# Editing a minibinder against a DUF1133 family protein

The target is a DUF1133 family protein from Enterobacterales.

Target sequence: MKYTDPFHTLPQYKDKTQLLRTWKISRRVITPGQQVWTKYLLMLWGRHLGGDDSHELDGGQNVIGRLMVRTAWSADRSDQIIRIVKMLHEDGLRGDELYRRSRELALPETSVSNIIALAKESDDAAFVEKVMCKALNKASPMRAYAIKRYCDRKYPQILKRELVRLTGCSDKEARNRVEWCEEILEVEMFYAFKREMEKEFLINCH

Starting binder: GILPKSFRRLIMFYVFGDVSEEQVLKYLKKNKASDEQIELFKRIVKLKEESEKNGVPPEEMAEKAIKILDE

Co-folded model of the target and the binder:
Amino acid sequence: MKYTDPFHTLPQYKDKTQLLRTWKISRRVITPGQQVWTKYLLMLWGRHLGGDDSHELDGGQNVIGRLMVRTAWSADRSDQIIRIVKMLHEDGLRGDELYRRSRELALPETSVSNIIALAKESDDAAFVEKVMCKALNKASPMRAYAIKRYCDRKYPQILKRELVRLTGCSDKEARNRVEWCEEILEVEMFYAFKREMEKEFLINCH
Amino acid sequence: GILPKSFRRLIMFYVFGDVSEEQVLKYLKKNKASDEQIELFKRIVKLKEESEKNGVPPEEMAEKAIKILDE
């Protein structure tokens, strides 16, 4: 019937153990350095591509976010970017074609290093999106959390308030569920990234 | 040959992953990395060694590594 945001199902779980069991996730730990690496990759993903298979349905908002995050823009350029992306979206352009054409029209010749940085980060964001889609089920609360936290850039405290407002759970219950999601997401994504890097790296070395 | 699509991704895997300098150099040599890429990796190796000796927090080490990669 109506779509229910998987993130908002979190109060239905009694504890972290039940959440792990439901999604068949093992308890594991990562080091602080491994956590930093994982957060770095997730931030790149959220800045550039977003992690949702249906990003084309958002009326070009993902493309607008990608352009604004990658550049040091004034308010005037932000308005210009929005108008151009919406114009091209109305003309039927979607996905990477929308991004490329919007970039050509919205960005005057910026520094060469800025354009080169955008191209390099696009490859890293595509890597993260590929790994995310393999590692986390589309219906998973952790995947929904990742999109909110990193693509929508909602801080954990904002997501706590969202849970309280929309589900009626207590502040403590909401805080715990946000913490569970962050912890599980970081561990699962670290090992997923490691496995994918090892496949690429070890096959070529053995 | 062509290196992985993002050299940056490989270097950050070295900084925080369980791979040795020797393994990364072997991979870079096999994939015909440029002298510039090898020199940049050696700068990262030095950064990691100095950071570990001085107890630099992982967040600060990552920021420094990213600055080197973004030059």

Structures and outcomes here reflect how a prediction model sees the interface; none is a laboratory measurement.

## Round 1: P58->S and K67->E

Together, P58->S and K67->E in helix 4 are predicted to be advantageous. Binder P58 rests against target P32, G33 and V36, whereas S58 hydrogen bonds to the G33 backbone. The binder shifts, bringing its S6 to target E200 and its R8 against target Y40 and D124. Position 67 makes no lasting contact either way, so serine is the likelier contributor, though it isn't tested alone. This design becomes the reference, the best so far.

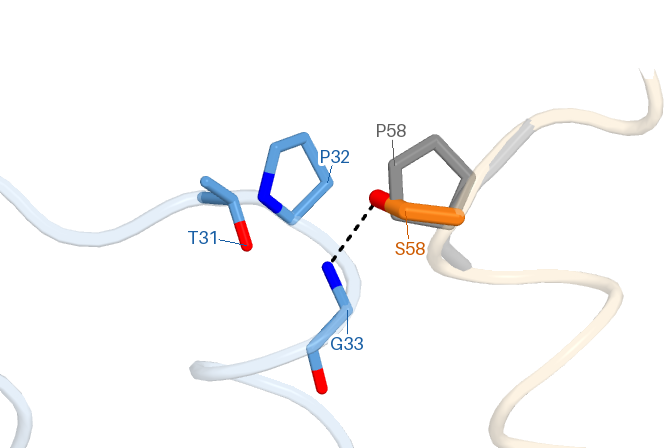
P58->S near target T31, P32 and G33, with the old side chain gray, the new one orange and target residues blue. In every panel, a dashed line is a polar contact in that particular model; the text follows the consensus of the predictions, so the two can differ.

## Round 2: Q23->E and S58->P

The prediction for Q23->E with S58->P is damaging, so the reference stays. In helix 2, E23 lies against target I203. Proline recovers its old packing but cannot donate a hydrogen bond to target G33, and the shifted binder loses the bonds from its S6 to target D123 and E200. Those losses may outweigh the added packing.

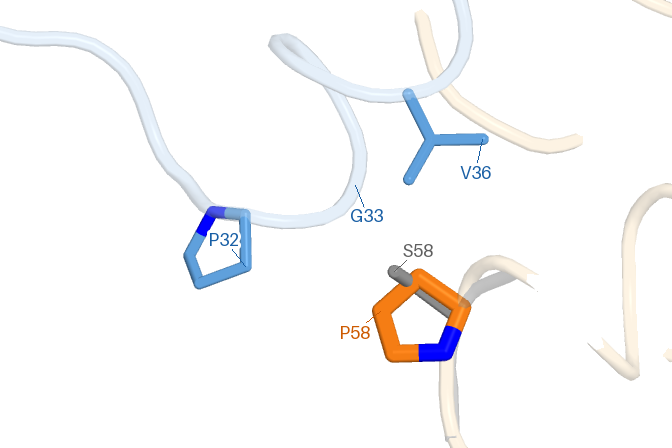
S58->P beside target P32, G33 and V36.

## Round 3: R8->D and D18->S

Combining R8->D and D18->S is predicted to be severely damaging. In the reference, R8 in helix 1 forms a salt bridge with target D124, and loop residue D18 pairs with target K194. The edits reverse one charge and erase the other, which plausibly explains why the binder can no longer be placed reliably.

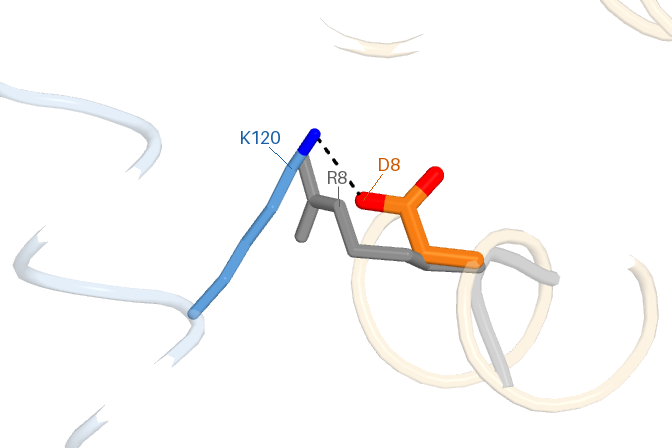
R8->D with target K120.

## Round 4: F16->L and E59->D

F16->L and E59->D come out as advantageous in the prediction, and both enter the reference. L16 in helix 1 keeps the packing on target G33, Q34 and W37, and D59 still touches target P32. The differences lie elsewhere: binder F13 reaches target F190 and F193, and binder D18 hydrogen bonds to target Q34, although binder S6 loses its hydrogen bonds. Perhaps the smaller leucine lets its neighbours settle closer.

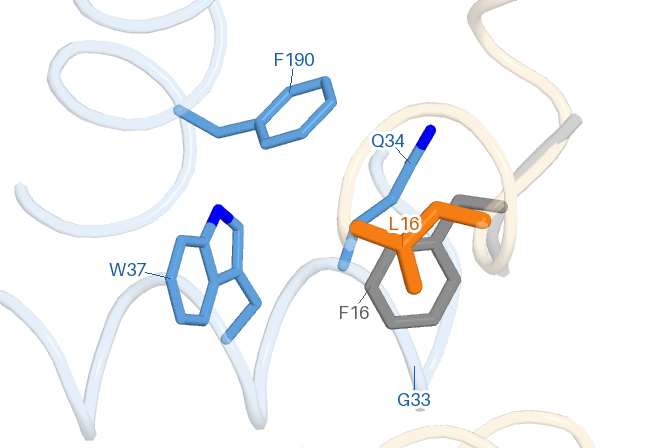
F16->L among target G33, Q34, W37 and F190.

## Round 5: R9->K and L16->S

R9->K plus L16->S is predicted to be strongly damaging. Binder R9 bridges to target D123, D124 and E200; lysine, lacking arginine's broad guanidinium group, keeps only E200 among these. Serine gives up leucine's hydrophobic packing and just grazes target Q34. The binder moves, and either loss on helix 1 could be responsible.

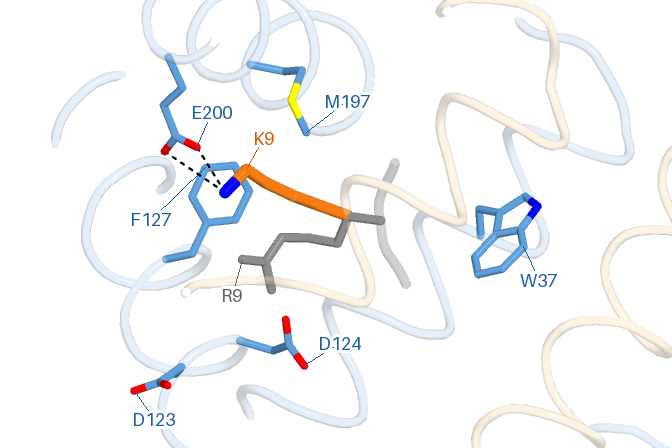
R9->K with target W37, D123, D124, F127, M197 and E200.

## Round 6: K30->N and D59->I

With K30->N and D59->I, the predicted effect is very damaging. K30 in helix 2 lies along target N204, C205 and H206 and hydrogen bonds to the C205 backbone; the shorter asparagine holds none of this. In helix 4, I59 swaps target P32 for V36 and W73 as the pose changes. The new hydrophobic contact either fails to compensate or helps pull the binder out of position.

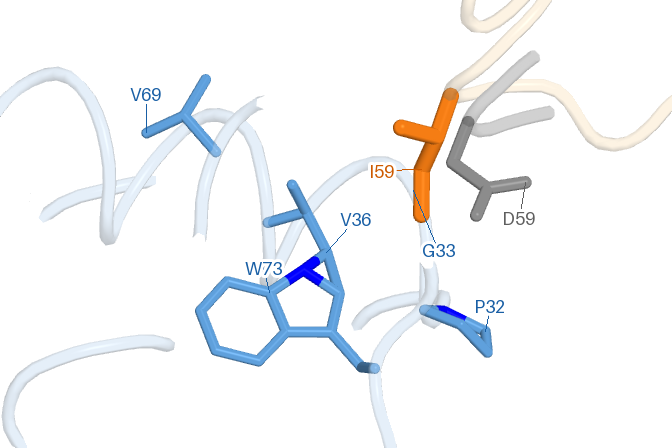
D59->I with target P32, V36 and W73.

## Round 7: K30->L and I66->V

K30->L paired with I66->V is predicted to be heavily damaging. L30 still touches target C205, but its side chain cannot hydrogen bond. In helix 4, V66 keeps target Y40 and loses W37, presumably because it is a carbon shorter. The cost can't be divided between the edits.

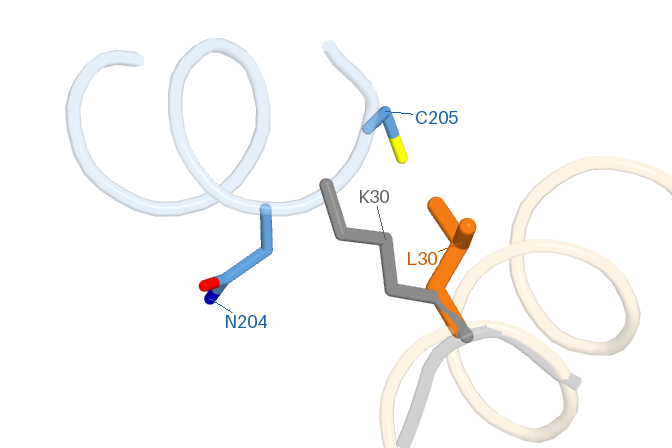
K30->L beside target N204 and C205.

## Round 8: R8->I and A62->I

Introducing R8->I and A62->I is expected to be severely damaging. I8 leans on target Y40 but forfeits the salt bridge to target D124. I62 in helix 4 meets the same target G33 and V36 as alanine, so its bulk finds no new partner. Binder F13 also leaves target F190 and F193, suggesting that lost charge, crowding or both disturb the fit.

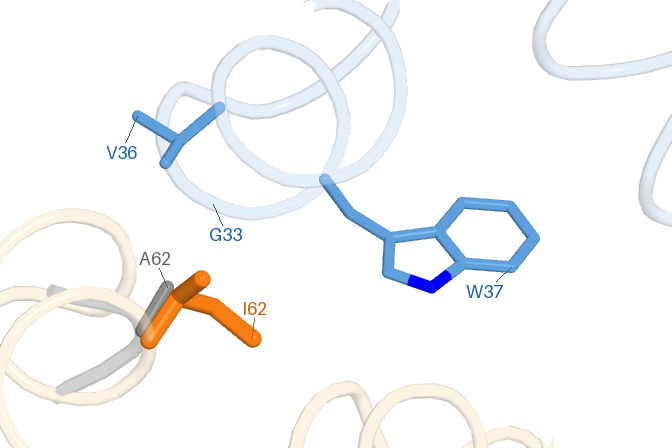
A62->I near target G33, V36 and W37.

## Round 9: K30->M and S58->F

The edits K30->M and S58->F are predicted to be highly damaging. Both replace a polar residue that hydrogen bonds to target backbone, at C205 and G33 respectively, with a hydrophobic one. That is a plausible cause, but the modelled pose is too uncertain to show what either new side chain does.

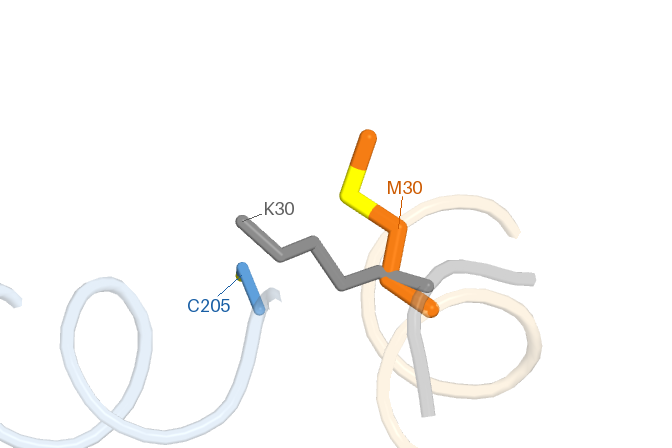
K30->M with target C205.

## Round 10: L10->P and I66->V

A strongly damaging prediction follows L10->P with I66->V, and no dependable binding arrangement emerges. Binder L10 ordinarily sits against target F201, and binder I66 against target W37 and Y40. Proline lacks the backbone NH that a helix needs, so it may distort helix 1 on top of any packing lost with valine.

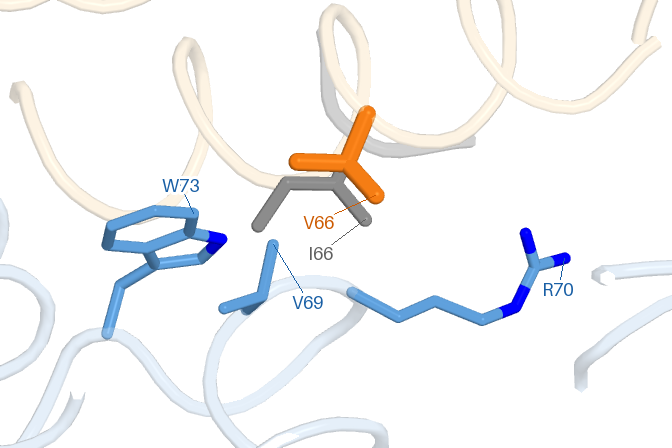
I66->V with target V69, R70 and W73.

## Round 11: A62->K and I66->T

A62->K with I66->T is predicted to be very damaging as well. The original helix 4 residues cover a largely nonpolar target patch of G33, V36, W37 and Y40. Burying a charge and a hydroxyl there would probably be costly, though there is no trustworthy pose to check.

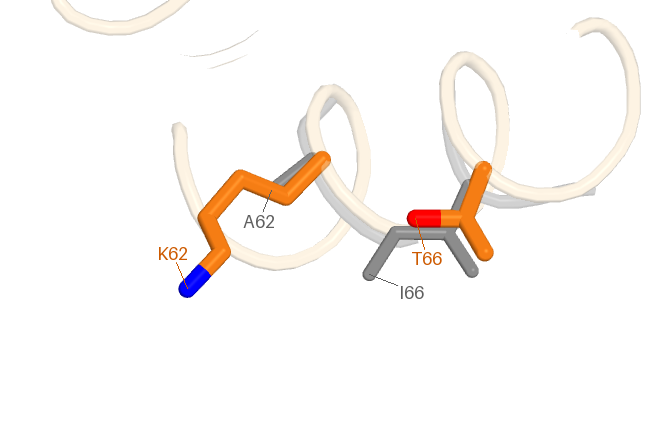
I66->T and A62->K, with no target residue near enough to draw.

## Round 12: M12->R and F13->Y

Making M12->R and F13->Y is predicted to be severely damaging, and leaves the binder's placement unresolved. In the reference, binder M12 contacts target W37, while binder F13 nestles among target F190, F193, K194 and M197. Both edits add polarity to helix 1 where hydrophobic packing seems to matter.

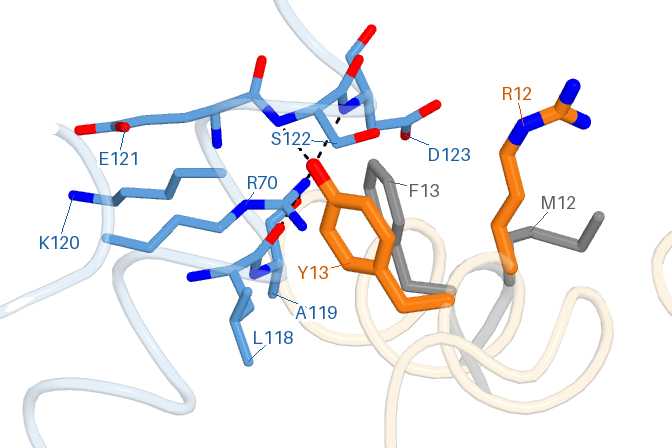
F13->Y and M12->R with target R70 and the stretch from L118 to D123.

## Round 13: M12->R and I66->V

M12->R alongside I66->V is likewise computed to be highly damaging, with no credible pose. Both original residues touch target W37, so the pair may strip packing from that ring. Valine allows a pose in round 7, which casts suspicion on arginine without isolating it.

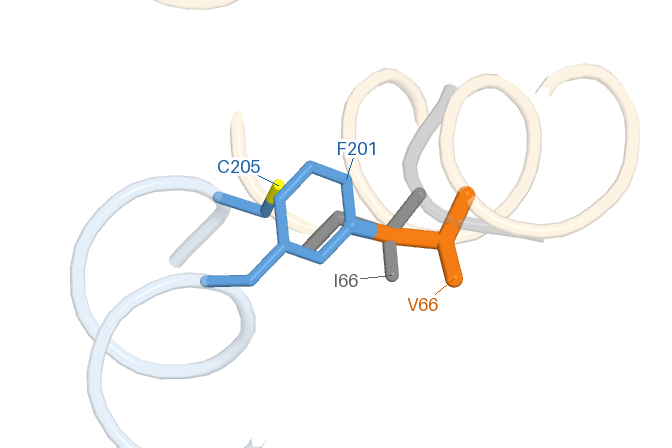
I66->V with target F201 and C205.

## Round 14: S58->E and D70->N

S58->E and D70->N are predicted to be tolerated, with essentially no change, and the reference is kept. E58 preserves the hydrogen bond to the target G33 backbone and adds one to target T31. Further along helix 4, N70 bonds to target Y40 just as aspartate does. Retaining these bonds may explain the even result, although binder R9 loses its bridge to target E200.

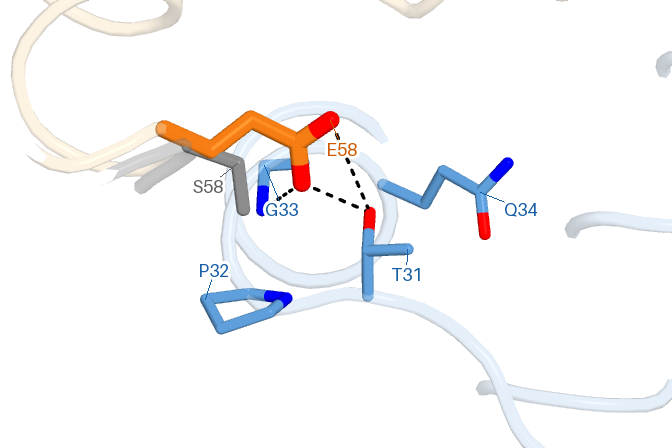
S58->E beside target T31, P32, G33 and Q34.

## Round 15: L16->F and S58->P

Restoring the starting residues through L16->F and S58->P is predicted to be strongly damaging. F16 loses touch with target Q34, and proline gives up the hydrogen bond to target G33. As the binder shifts, its R9 leaves target W37 and its F13 leaves target F190 and F193. This fits the interpretations of rounds 1 and 4.

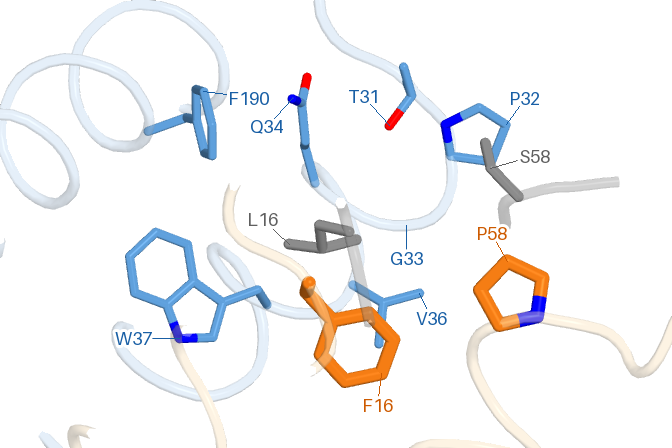
L16->F and S58->P with target P32, G33, Q34, W37 and F190.

## Round 16: L3->V and K5->S

The pair L3->V and K5->S is predicted to be advantageous and joins the reference. Loop residue L3 has no persistent contact, and valine only brushes target K120. S5 in helix 1 sits against target D123, as lysine does. Elsewhere, binder I2 gains target I116 and binder S6 gains target F201, while helix 2 sheds some contacts and binder R8 approaches the like-charged target K120. The N-terminal end may seat better, but the edited residues' own contacts don't explain the gain.

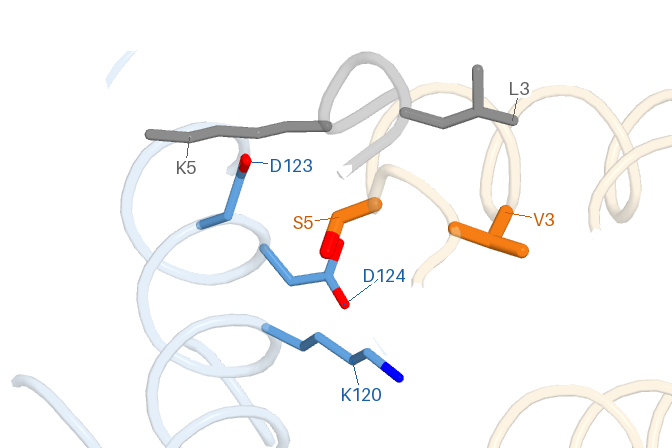
K5->S and L3->V near target K120, D123 and D124.

## The resulting design

The round 16 design is the best overall, carrying L3->V, K5->S, F16->L, P58->S, E59->D and K67->E. It is predicted to be far better than the start, and its interface is modelled with confidence.

Final binder: GIVPSSFRRLIMFYVLGDVSEEQVLKYLKKNKASDEQIELFKRIVKLKEESEKNGVPSDEMAEKAIEILDE

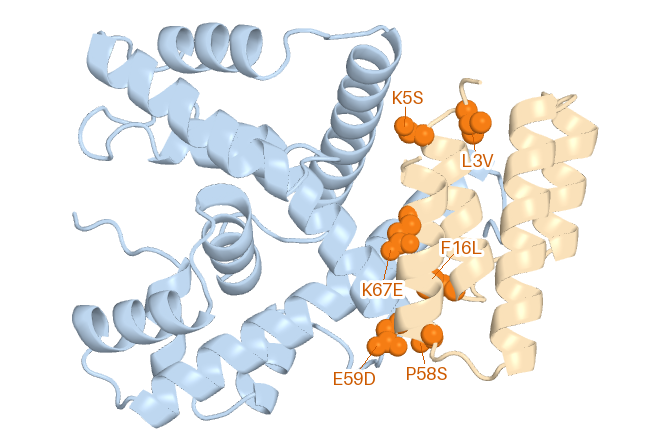
The whole final complex, with the target pale blue, the binder pale orange and side chains that differ from the start as orange spheres.

## What this target wants from a binder

Since the edits come in pairs, preferences at single positions are inferences. The predictions favor hydrophobic cover for target W37 from binder M12, L16 and I66, with leucine preferred to phenylalanine at 16 and a small A62 against target G33 and V36. Binder L10 and F13 cover the target helix running from F190 to F201.

Around that core, they favor binder R9 facing target D123, D124 and E200, and binder D18 paired with target K194. Binder position 58 does best with a residue that hydrogen bonds to the target G33 backbone, serine or glutamate here, and position 70 accepts aspartate or asparagine opposite target Y40.

The predictions disfavor proline at binder 10 or 58, added polarity at 12, 13, 16 or 66, bulk at 62, and shortening I66. Every design replacing binder R8 or K30 also fares much worse, so both are safer kept, although in the final model R8 sits near a like charge and K30 makes no steady contact.